Biochemist: The target is a phage tail assembly chaperone from Lactobacillaceae: MKIKVKQLGNKSYQVKLSNRNMRSALETQLSLAKFDDMDEDTSWIEQNKQVLATLDMMLDFIREILKLTDKENEKLQELEYQETIEITNYIIARMNGMSDEDLKKAQEVDAQKSSARSGDLGTAEPA

The starting nanobody, numbered sequentially, is: EVQLVESGGGVVQPGGSLRLSCVASRIFFFLSSMAWYRQTPGNQRDWLATITSSGRTSYADSVKGRFTVSRDNAKNTVYLQMNSLRPEDTALYYCRDRLYMYWGQGTLVTVSS

Modelled complex:
């Protein structure tokens, strides 16, 4: 499938839905979920270690999935944290079969919360 | 541009109720845990409540039983229902997106007779 990532420029990237790529996406989703689900009383050190691990995993995921050149990877390294999360979520949503139109509709639908995440994005969150 | 917008603050008498709203302008709101904090002048922001992407909630002891956090992912909105308000609940109330590390601008709640 072809994906454009506006934060990296106007290039289209070819993404194959191989077992390797799907494993990488699932591992990245699980790391995001682990960070997002941390208890409020988790120590500052543990929280920052998890943030660093998740950031590293997202950066590796984007580089590998899009097969970035060294120049494109340097551009990725200079993006803001929020941009990196947005790119990661976008790529994973597209790999799970959501189109750009589907993502727009998902924003608008009242009943999207748990069923959309479970069905469309792969099961990212344990119950 | 502004990512989180709180509303619903105002002046209320002790024992009264208010419902705060926080609207996110992001497509992937449903993936983030959302939290409420409050701040009085000269102090750090105090955590009040968190609701995870799966809907699990947690509360600080100071508000447990009086405040309820909820979310409506279709509207990209998180709510804080505040009941049995006290003068010490007077503060600027902030919404937080944990995953994206965004803060809102705050909405003022004043509890006075």
């Amino acid at each position: 499938m072809k994906i454009k990532v506006k934060q990296l420029g106007n290039k289209s990237y070819q993404v194959k839905l191989s077992n390797r790529n799907m494993r990488s996406a699932l591992e990245t989703q699980l790391s995001l979920a682990k960070f997002d689900d941390m208890d409020e009383d988790t120590s500052w050190i543990e929280q920052n270690k998890q943030v660093l691990a998740t950031l590293d995993m997202m950066l590796d995921f984007i580089r590998e999935i899009l097969k970035l050149t060294d120049k494109e990877n340097e551009k990725l390294q200079e993006l803001e944290y929020q941009e990196t999360i947005e790119i990661t979520n976008y790529i994973i949503a597209r790999m799970n079969g959501m189109s750009d139109e589907d993502l727009k509709k998902a924003q608008e639908v009242d009943a999207q919360k748990s069923s959309a995440r479970s069905g469309d994005l792969g099961t990212a969150e344990p119950a | 541009e502004v990512q989180l917008v709180e509303s619903g603050g105002g002046v209320v008498q002790p024992g009264g109720s208010l419902r705060l709203s926080c609207v996110a302008s992001r497509i992937f709101f449903f993936l983030s845990s959302m939290a409420w904090y409050r701040q009085t002048p000269g102090n750090q922001r105090d955590w009040l409540a968190t609701i995870t992407s799966s809907g699990r909630t947690s509360y600080a002891d100071s508000v447990k039983g009086r405040f309820t956090v909820s979310r409506d992912n279709a509207k990209n909105t998180v709510y804080l229902q505040m009941n049995s308000l006290r003068p010490e609940d007077t503060a600027l109330y902030y919404c937080r997106d944990r995953l994206y590390m965004y803060w809102g601008q705050g909405t003022l709640v004043t509890v006075s007779s």

Structural biologist: All structures here are modeled, so every effect on binding is a prediction, not a measurement.

Biochemist: Round 1 is I27L+S53I+Y102L. On the target, the old residues respectively touch L103 and Q107, graze D36, and rest against Q82. What happens?

Structural biologist: The predicted effect is negative. Binder I53 meets target D36 and L102 keeps its contact, but the pose shifts, L27 only brushes target D110, and binder F28 and Y100 lose target E86. Those losses probably outweigh the gains.

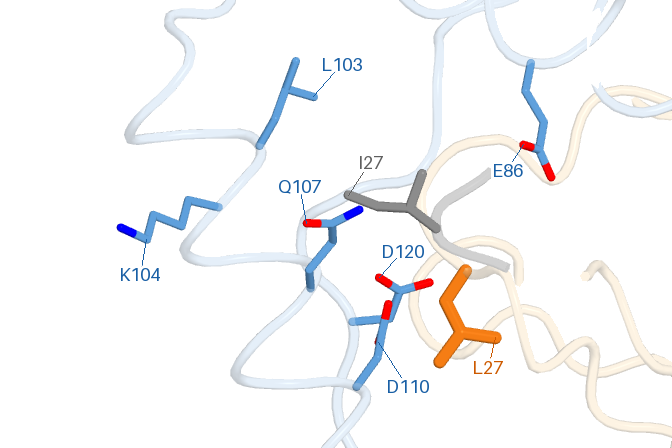
I27L near target L103, Q107 and D110, with the old side chain gray, the new one orange and target residues blue. In every panel, a dashed line is a polar contact in that particular model; a bond that most other predictions lack is treated as absent in the text.

Biochemist: Round 2 tries R98L+L99I+M101L in CDR3. R98 salt-bridges target E40 and hydrogen-bonds the backbone of D36 and M38. L99 contacts target F35, Y81 and I85; M101 contacts target F35, V51 and Y81.

Structural biologist: It comes out far behind in the prediction, with no reliable binding pose. Leucine cannot replace arginine's polar bonds, which may contribute.

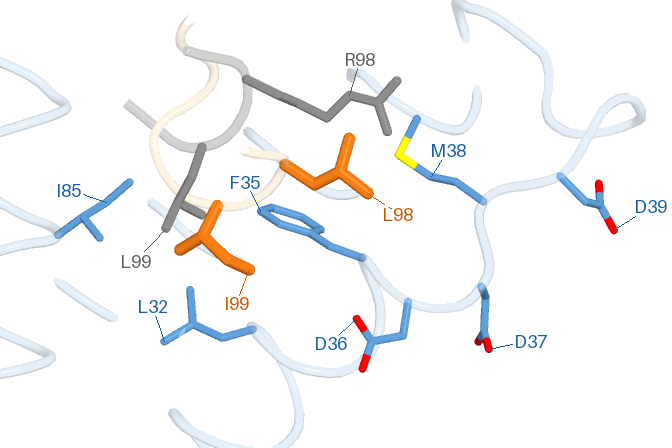
R98L and L99I near target F35, D36, M38 and I85.

Biochemist: And round 3, T52S+L99R+M101L? It changes the same two hydrophobic residues, plus T52, which grazes target D37.

Structural biologist: That is expected to reduce affinity sharply, and the binder's placement becomes uncertain. A charge at 99 plausibly suits the nonpolar patch poorly.

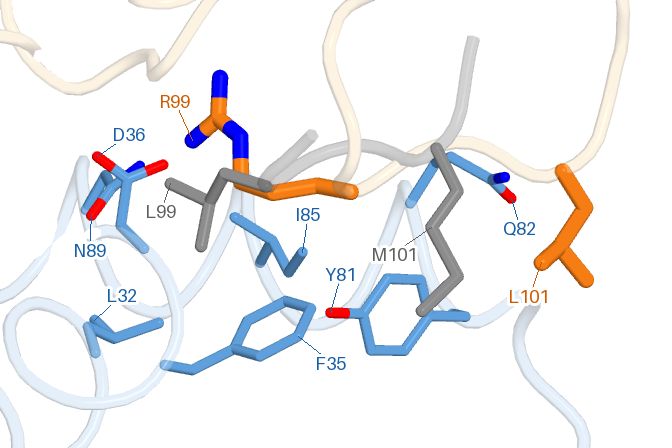
L99R and M101L, overlaid on the earlier pose, near target F35, Y81 and I85.

Biochemist: Round 4 is S33D+T52Y+R98L, bringing in CDR1's S33, which hydrogen-bonds target D36.

Structural biologist: It is computed to be very unfavorable, without a dependable pose. Adding an aspartate while removing an arginine probably works against this acidic stretch of the target.

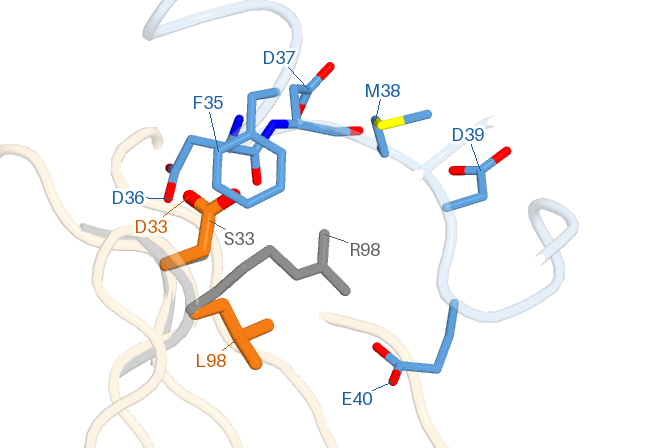
S33D and R98L, overlaid on the earlier pose, near target D36 and E40.

Biochemist: Round 5 combines R98L+L99R+M101L, moving the arginine from beside target E40 toward F35 and I85. How does it fare?

Structural biologist: It is far inferior by the score, and no convincing complex emerges. The charge apparently cannot just move along the loop.

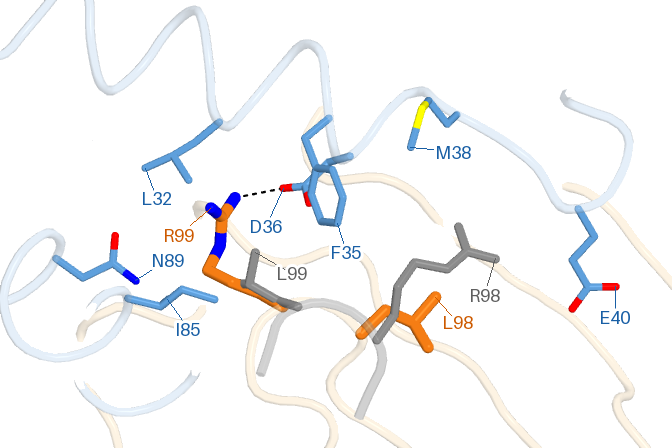
R98L and L99R near target F35, E40 and I85.

Biochemist: What about round 6, S33P+S53R+L99V? Both serines face target D36, and the leucine lies against target F35 and I85.

Structural biologist: The predicted effect is strongly negative. Binder R53 gains a salt bridge to target D36, and V99 keeps leucine's partners. But proline loses serine's hydrogen bonds, the pose shifts, and binder T50 and R98 lose bonds to target E40 and D36, respectively. One new bridge seemingly cannot repay that.

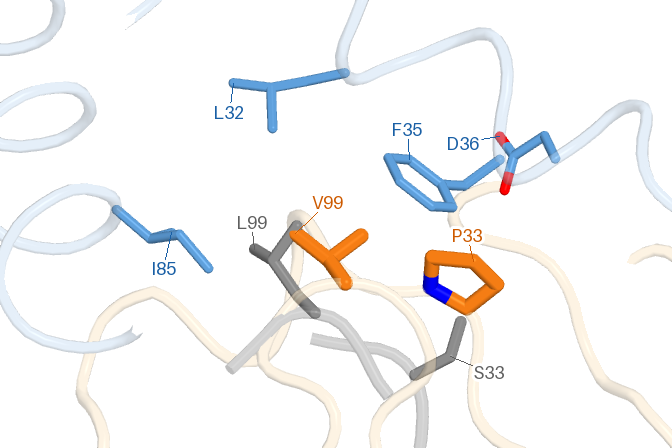
S33P and L99V near target F35, D36 and I85.

Biochemist: Round 7 is R98A alone, at the contact with target D36, M38 and E40.

Structural biologist: It is expected to reduce affinity greatly, leaving no trustworthy pose. This isolates position 98, suggesting that its charge and hydrogen bonds anchor the binder.

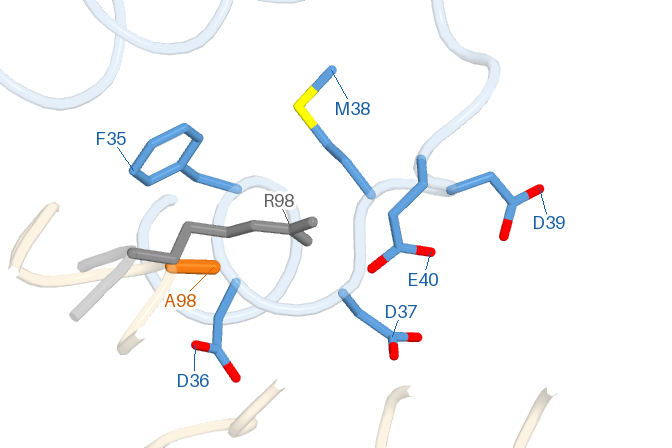
R98A near target D36, M38 and E40.

Biochemist: Round 8 brings T52V+Y100T+Y102R. T52 skims target D37, and both tyrosines touch target Q82. Y100 also meets target I85 and hydrogen-bonds E86 and N89.

Structural biologist: The variant falls far behind in the prediction and cannot be placed reliably. Threonine is probably too short to span Y100's partners, though the other mutations may contribute.

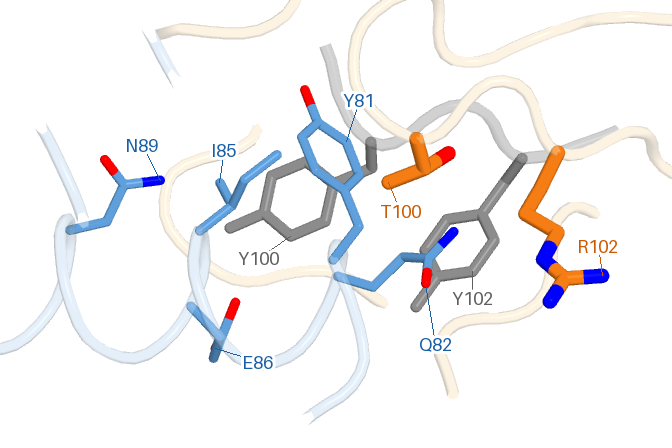
Y100T and Y102R, overlaid on the earlier pose, near target Q82, E86 and N89.

Biochemist: Round 9 is F30L, at a CDR1 position with no consistent target contact.

Structural biologist: The prediction is essentially unchanged, so the starting sequence remains the working design. Leucine finds no partner either, and binder F28 loses contact with target E86 at no evident cost.

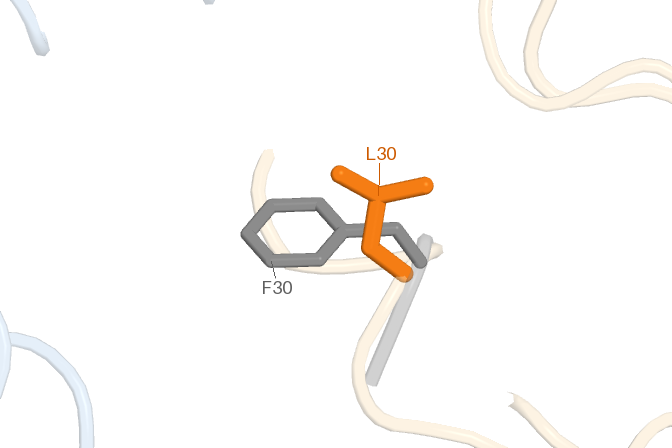
F30L, with the old binder overlaid on the new pose and no target residue close enough to draw.

Biochemist: Round 10 tries F30S+T52S+R98K. Of these, only R98 engages the target substantially, through D36, M38 and E40.

Structural biologist: This comes out ahead in the prediction and becomes the working design. Lysine keeps the salt bridge and both bonds to the target backbone, and now lies against target E40. Neither new serine makes steady contact. Lysine may fit better, but the three mutations share the credit.

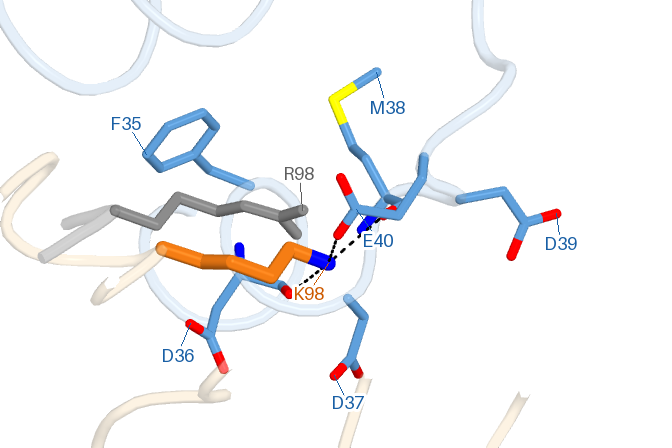
R98K near target D36, M38 and E40.

Biochemist: Round 11 is L99I. The leucine now touches target L32, D36 and I85, with backbone hydrogen bonds to D36 and Y81.

Structural biologist: It is inferior by the score. Isoleucine trades target L32 for F35 and loses the backbone bond to D36. Branching close to the backbone may fit less well here.

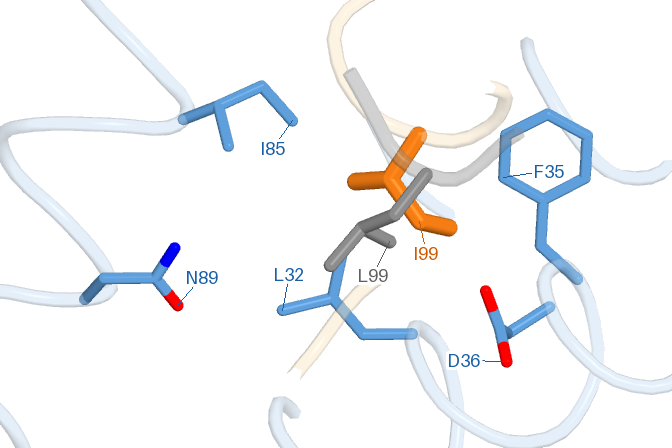
L99I near target L32, F35, D36 and I85.

Biochemist: And round 12, A35N? That CDR1 alanine only just reaches target E40.

Structural biologist: The mutation is computed to be unfavorable. Asparagine presses against target E40, but binder T50 loses its hydrogen bond there, and binder R56 its salt bridge to target D37. The larger side chain may disturb the polar network.

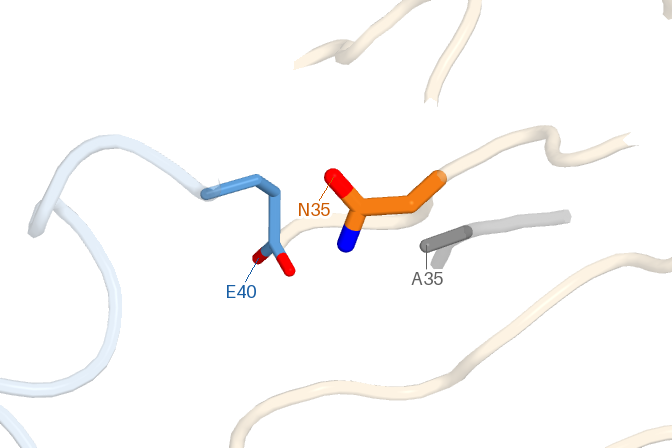
A35N near target E40.

Biochemist: Round 13 is Y100W, replacing the tyrosine that touches target I85 and hydrogen-bonds Q82, E86 and N89.

Structural biologist: The predicted effect is large and negative, with the pose unresolved. Tryptophan is bulkier and lacks the hydroxyl, so an aromatic ring alone appears insufficient.

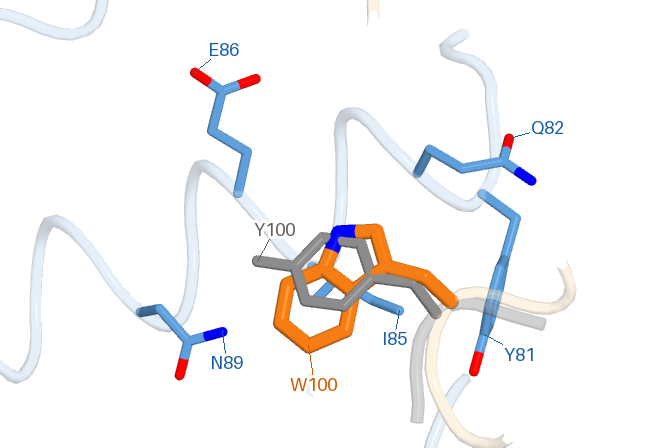
Y100W near target Q82, I85, E86 and N89.

Biochemist: Round 14 is S54D+S58T+M101L. Neither CDR2 serine has a steady partner, while M101 rests on target F35 and Y81.

Structural biologist: It is about level by the score, so the working design stays. Leucine keeps both aromatic contacts, and the other two remain unengaged. That hints that M101L was not the main problem in earlier combinations.

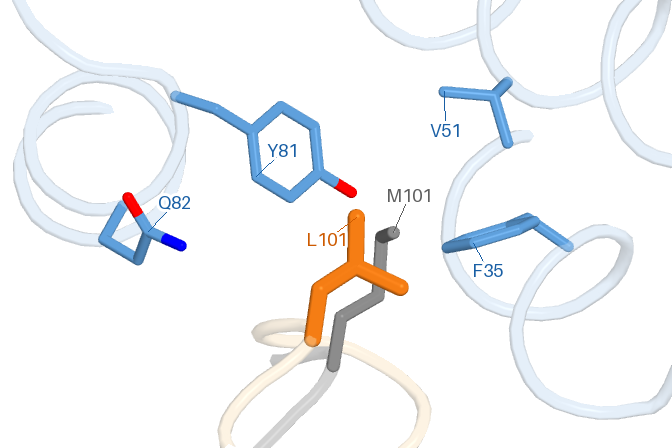
M101L near target F35, V51 and Y81.

Biochemist: Round 15 changes one of those unengaged serines alone, with S58K.

Structural biologist: This is expected to enhance affinity and joins the working design. Lysine forms a salt bridge with target D39, although binder Y37 loses its hydrogen bond to target E40. Length and positive charge probably let it engage an acid that serine and threonine miss.

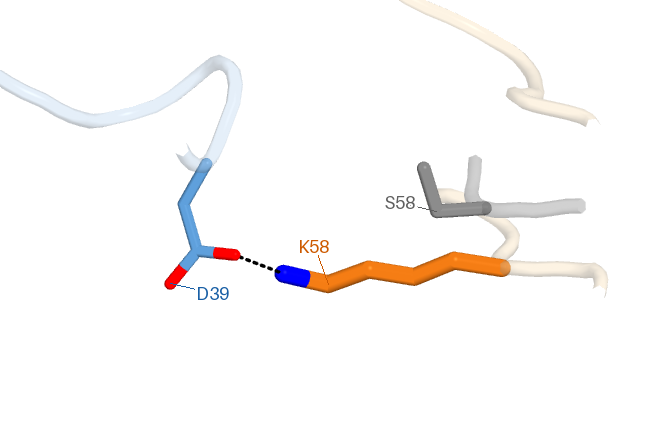
S58K near target D39.

Biochemist: Round 16 is S33R+L99V+M101V. S33 bonds to target D36, L99 contacts target L32, D36 and Y81, and M101 meets target F35 and Y81.

Structural biologist: It comes out far behind in the prediction, lacking a credible pose. Arginine may crowd serine's site despite its complementary charge, and the valines may be too short.

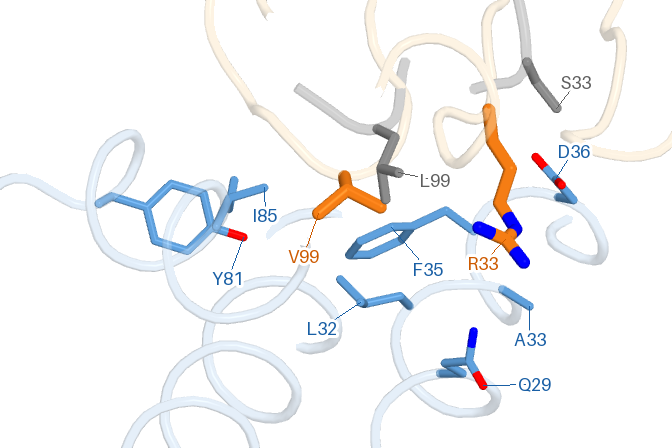
S33R and L99V near target L32, F35 and D36.

Biochemist: What of round 17, F28Y+K58R+Y100V? F28 nestles among target E86, N89, Y90, A93 and L103. K58 pairs with target D39, and Y100 bonds to target Q82, E86 and N89.

Structural biologist: The combination is computed to be highly unfavorable, and its placement is uncertain. Losing Y100's ring and hydroxyl is a likely cause, though a hydroxyl at 28 could also be hard to bury.

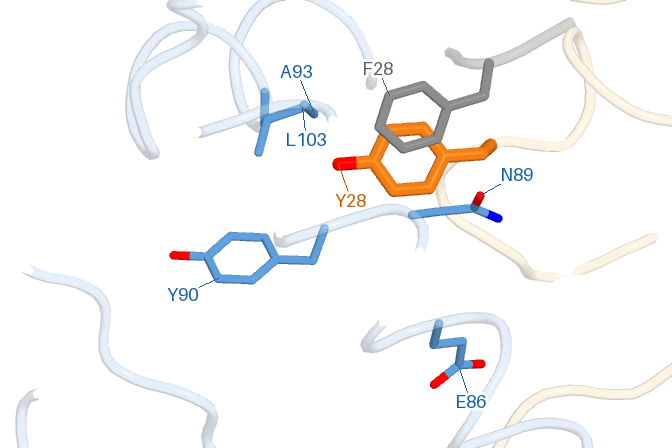
F28Y near target N89, Y90, A93 and L103.

Biochemist: Round 18 tries K58S+K98L+M101L. The lysines pair with target D39 and E40, and the methionine touches target F35 and Y81.

Structural biologist: By the score it is far inferior, with no well-defined complex. Removing both positive charges probably leaves the acidic loop poorly held.

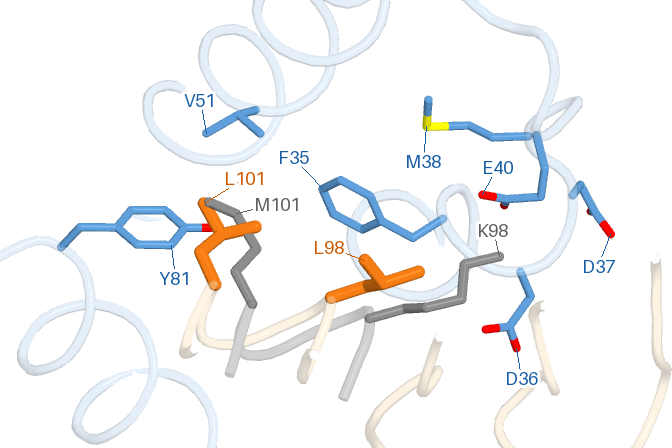
K98L and M101L near target F35, E40 and Y81.

Biochemist: Round 19 is S32R+A35R+M101A. The first two positions lightly touch target D36 and E40, and M101 covers target F35 and Y81.

Structural biologist: These mutations are expected to reduce affinity substantially. There is no reliable pose to explain why, but the arginines may crowd the interface while alanine gives up hydrophobic contact.

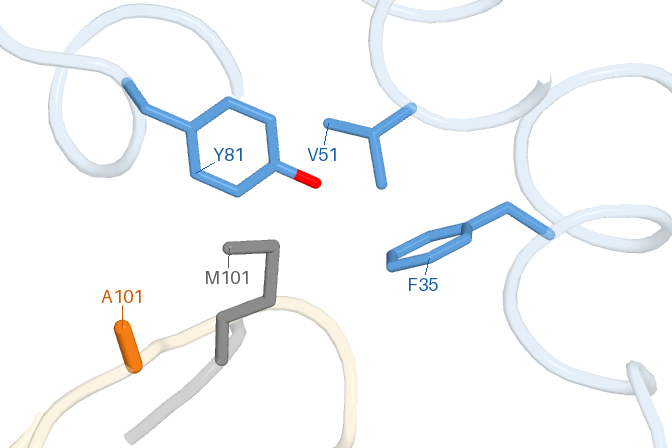
M101A, overlaid on the earlier pose, near target F35, V51 and Y81.

Biochemist: Which design is best overall?

Structural biologist: The one carrying F30S+T52S+S58K+R98K, which comes out far ahead of the start in the prediction and has a confidently modeled interface: EVQLVESGGGVVQPGGSLRLSCVASRIFFSLSSMAWYRQTPGNQRDWLATISSSGRTKYADSVKGRFTVSRDNAKNTVYLQMNSLRPEDTALYYCRDKLYMYWGQGTLVTVSS

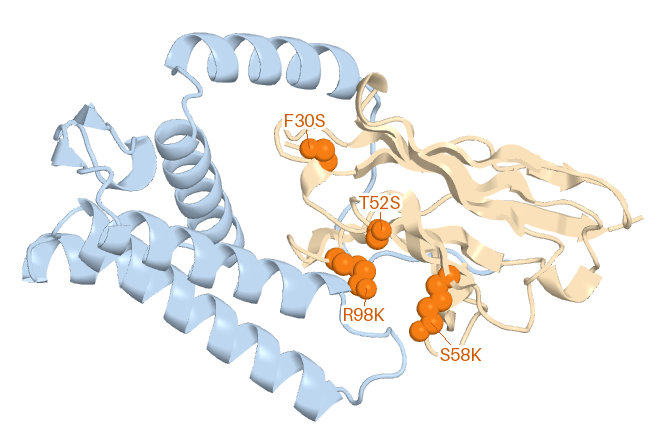
The final complex, with the target pale blue, the binder pale orange and side chains that differ from the start as orange spheres.

Biochemist: So what does this target want from a binder?

Structural biologist: The predictions favor well-placed positive charges against its acidic loop: binder K98 for target E40 and the nearby backbone, and binder K58 for target D39. Alongside, they favor leucine at 99, methionine or perhaps leucine at 101 against target F35 and Y81, and tyrosine at 100 to hydrogen-bond target E86 and N89. The best model also retains the binder's small, polar S33 at target D36, and hydrophobic I27 and F28 near target L103, though none of these is varied alone.

The predictions argue against an uncharged residue at 98, isoleucine at 99, tryptophan at 100 and a larger residue at binder position 35. Arginines at 32, 33, 35, 53, 99 or 102 appear only in unfavorable combinations, so positive charge seems to help only where it reaches an acid while leaving the central contacts intact.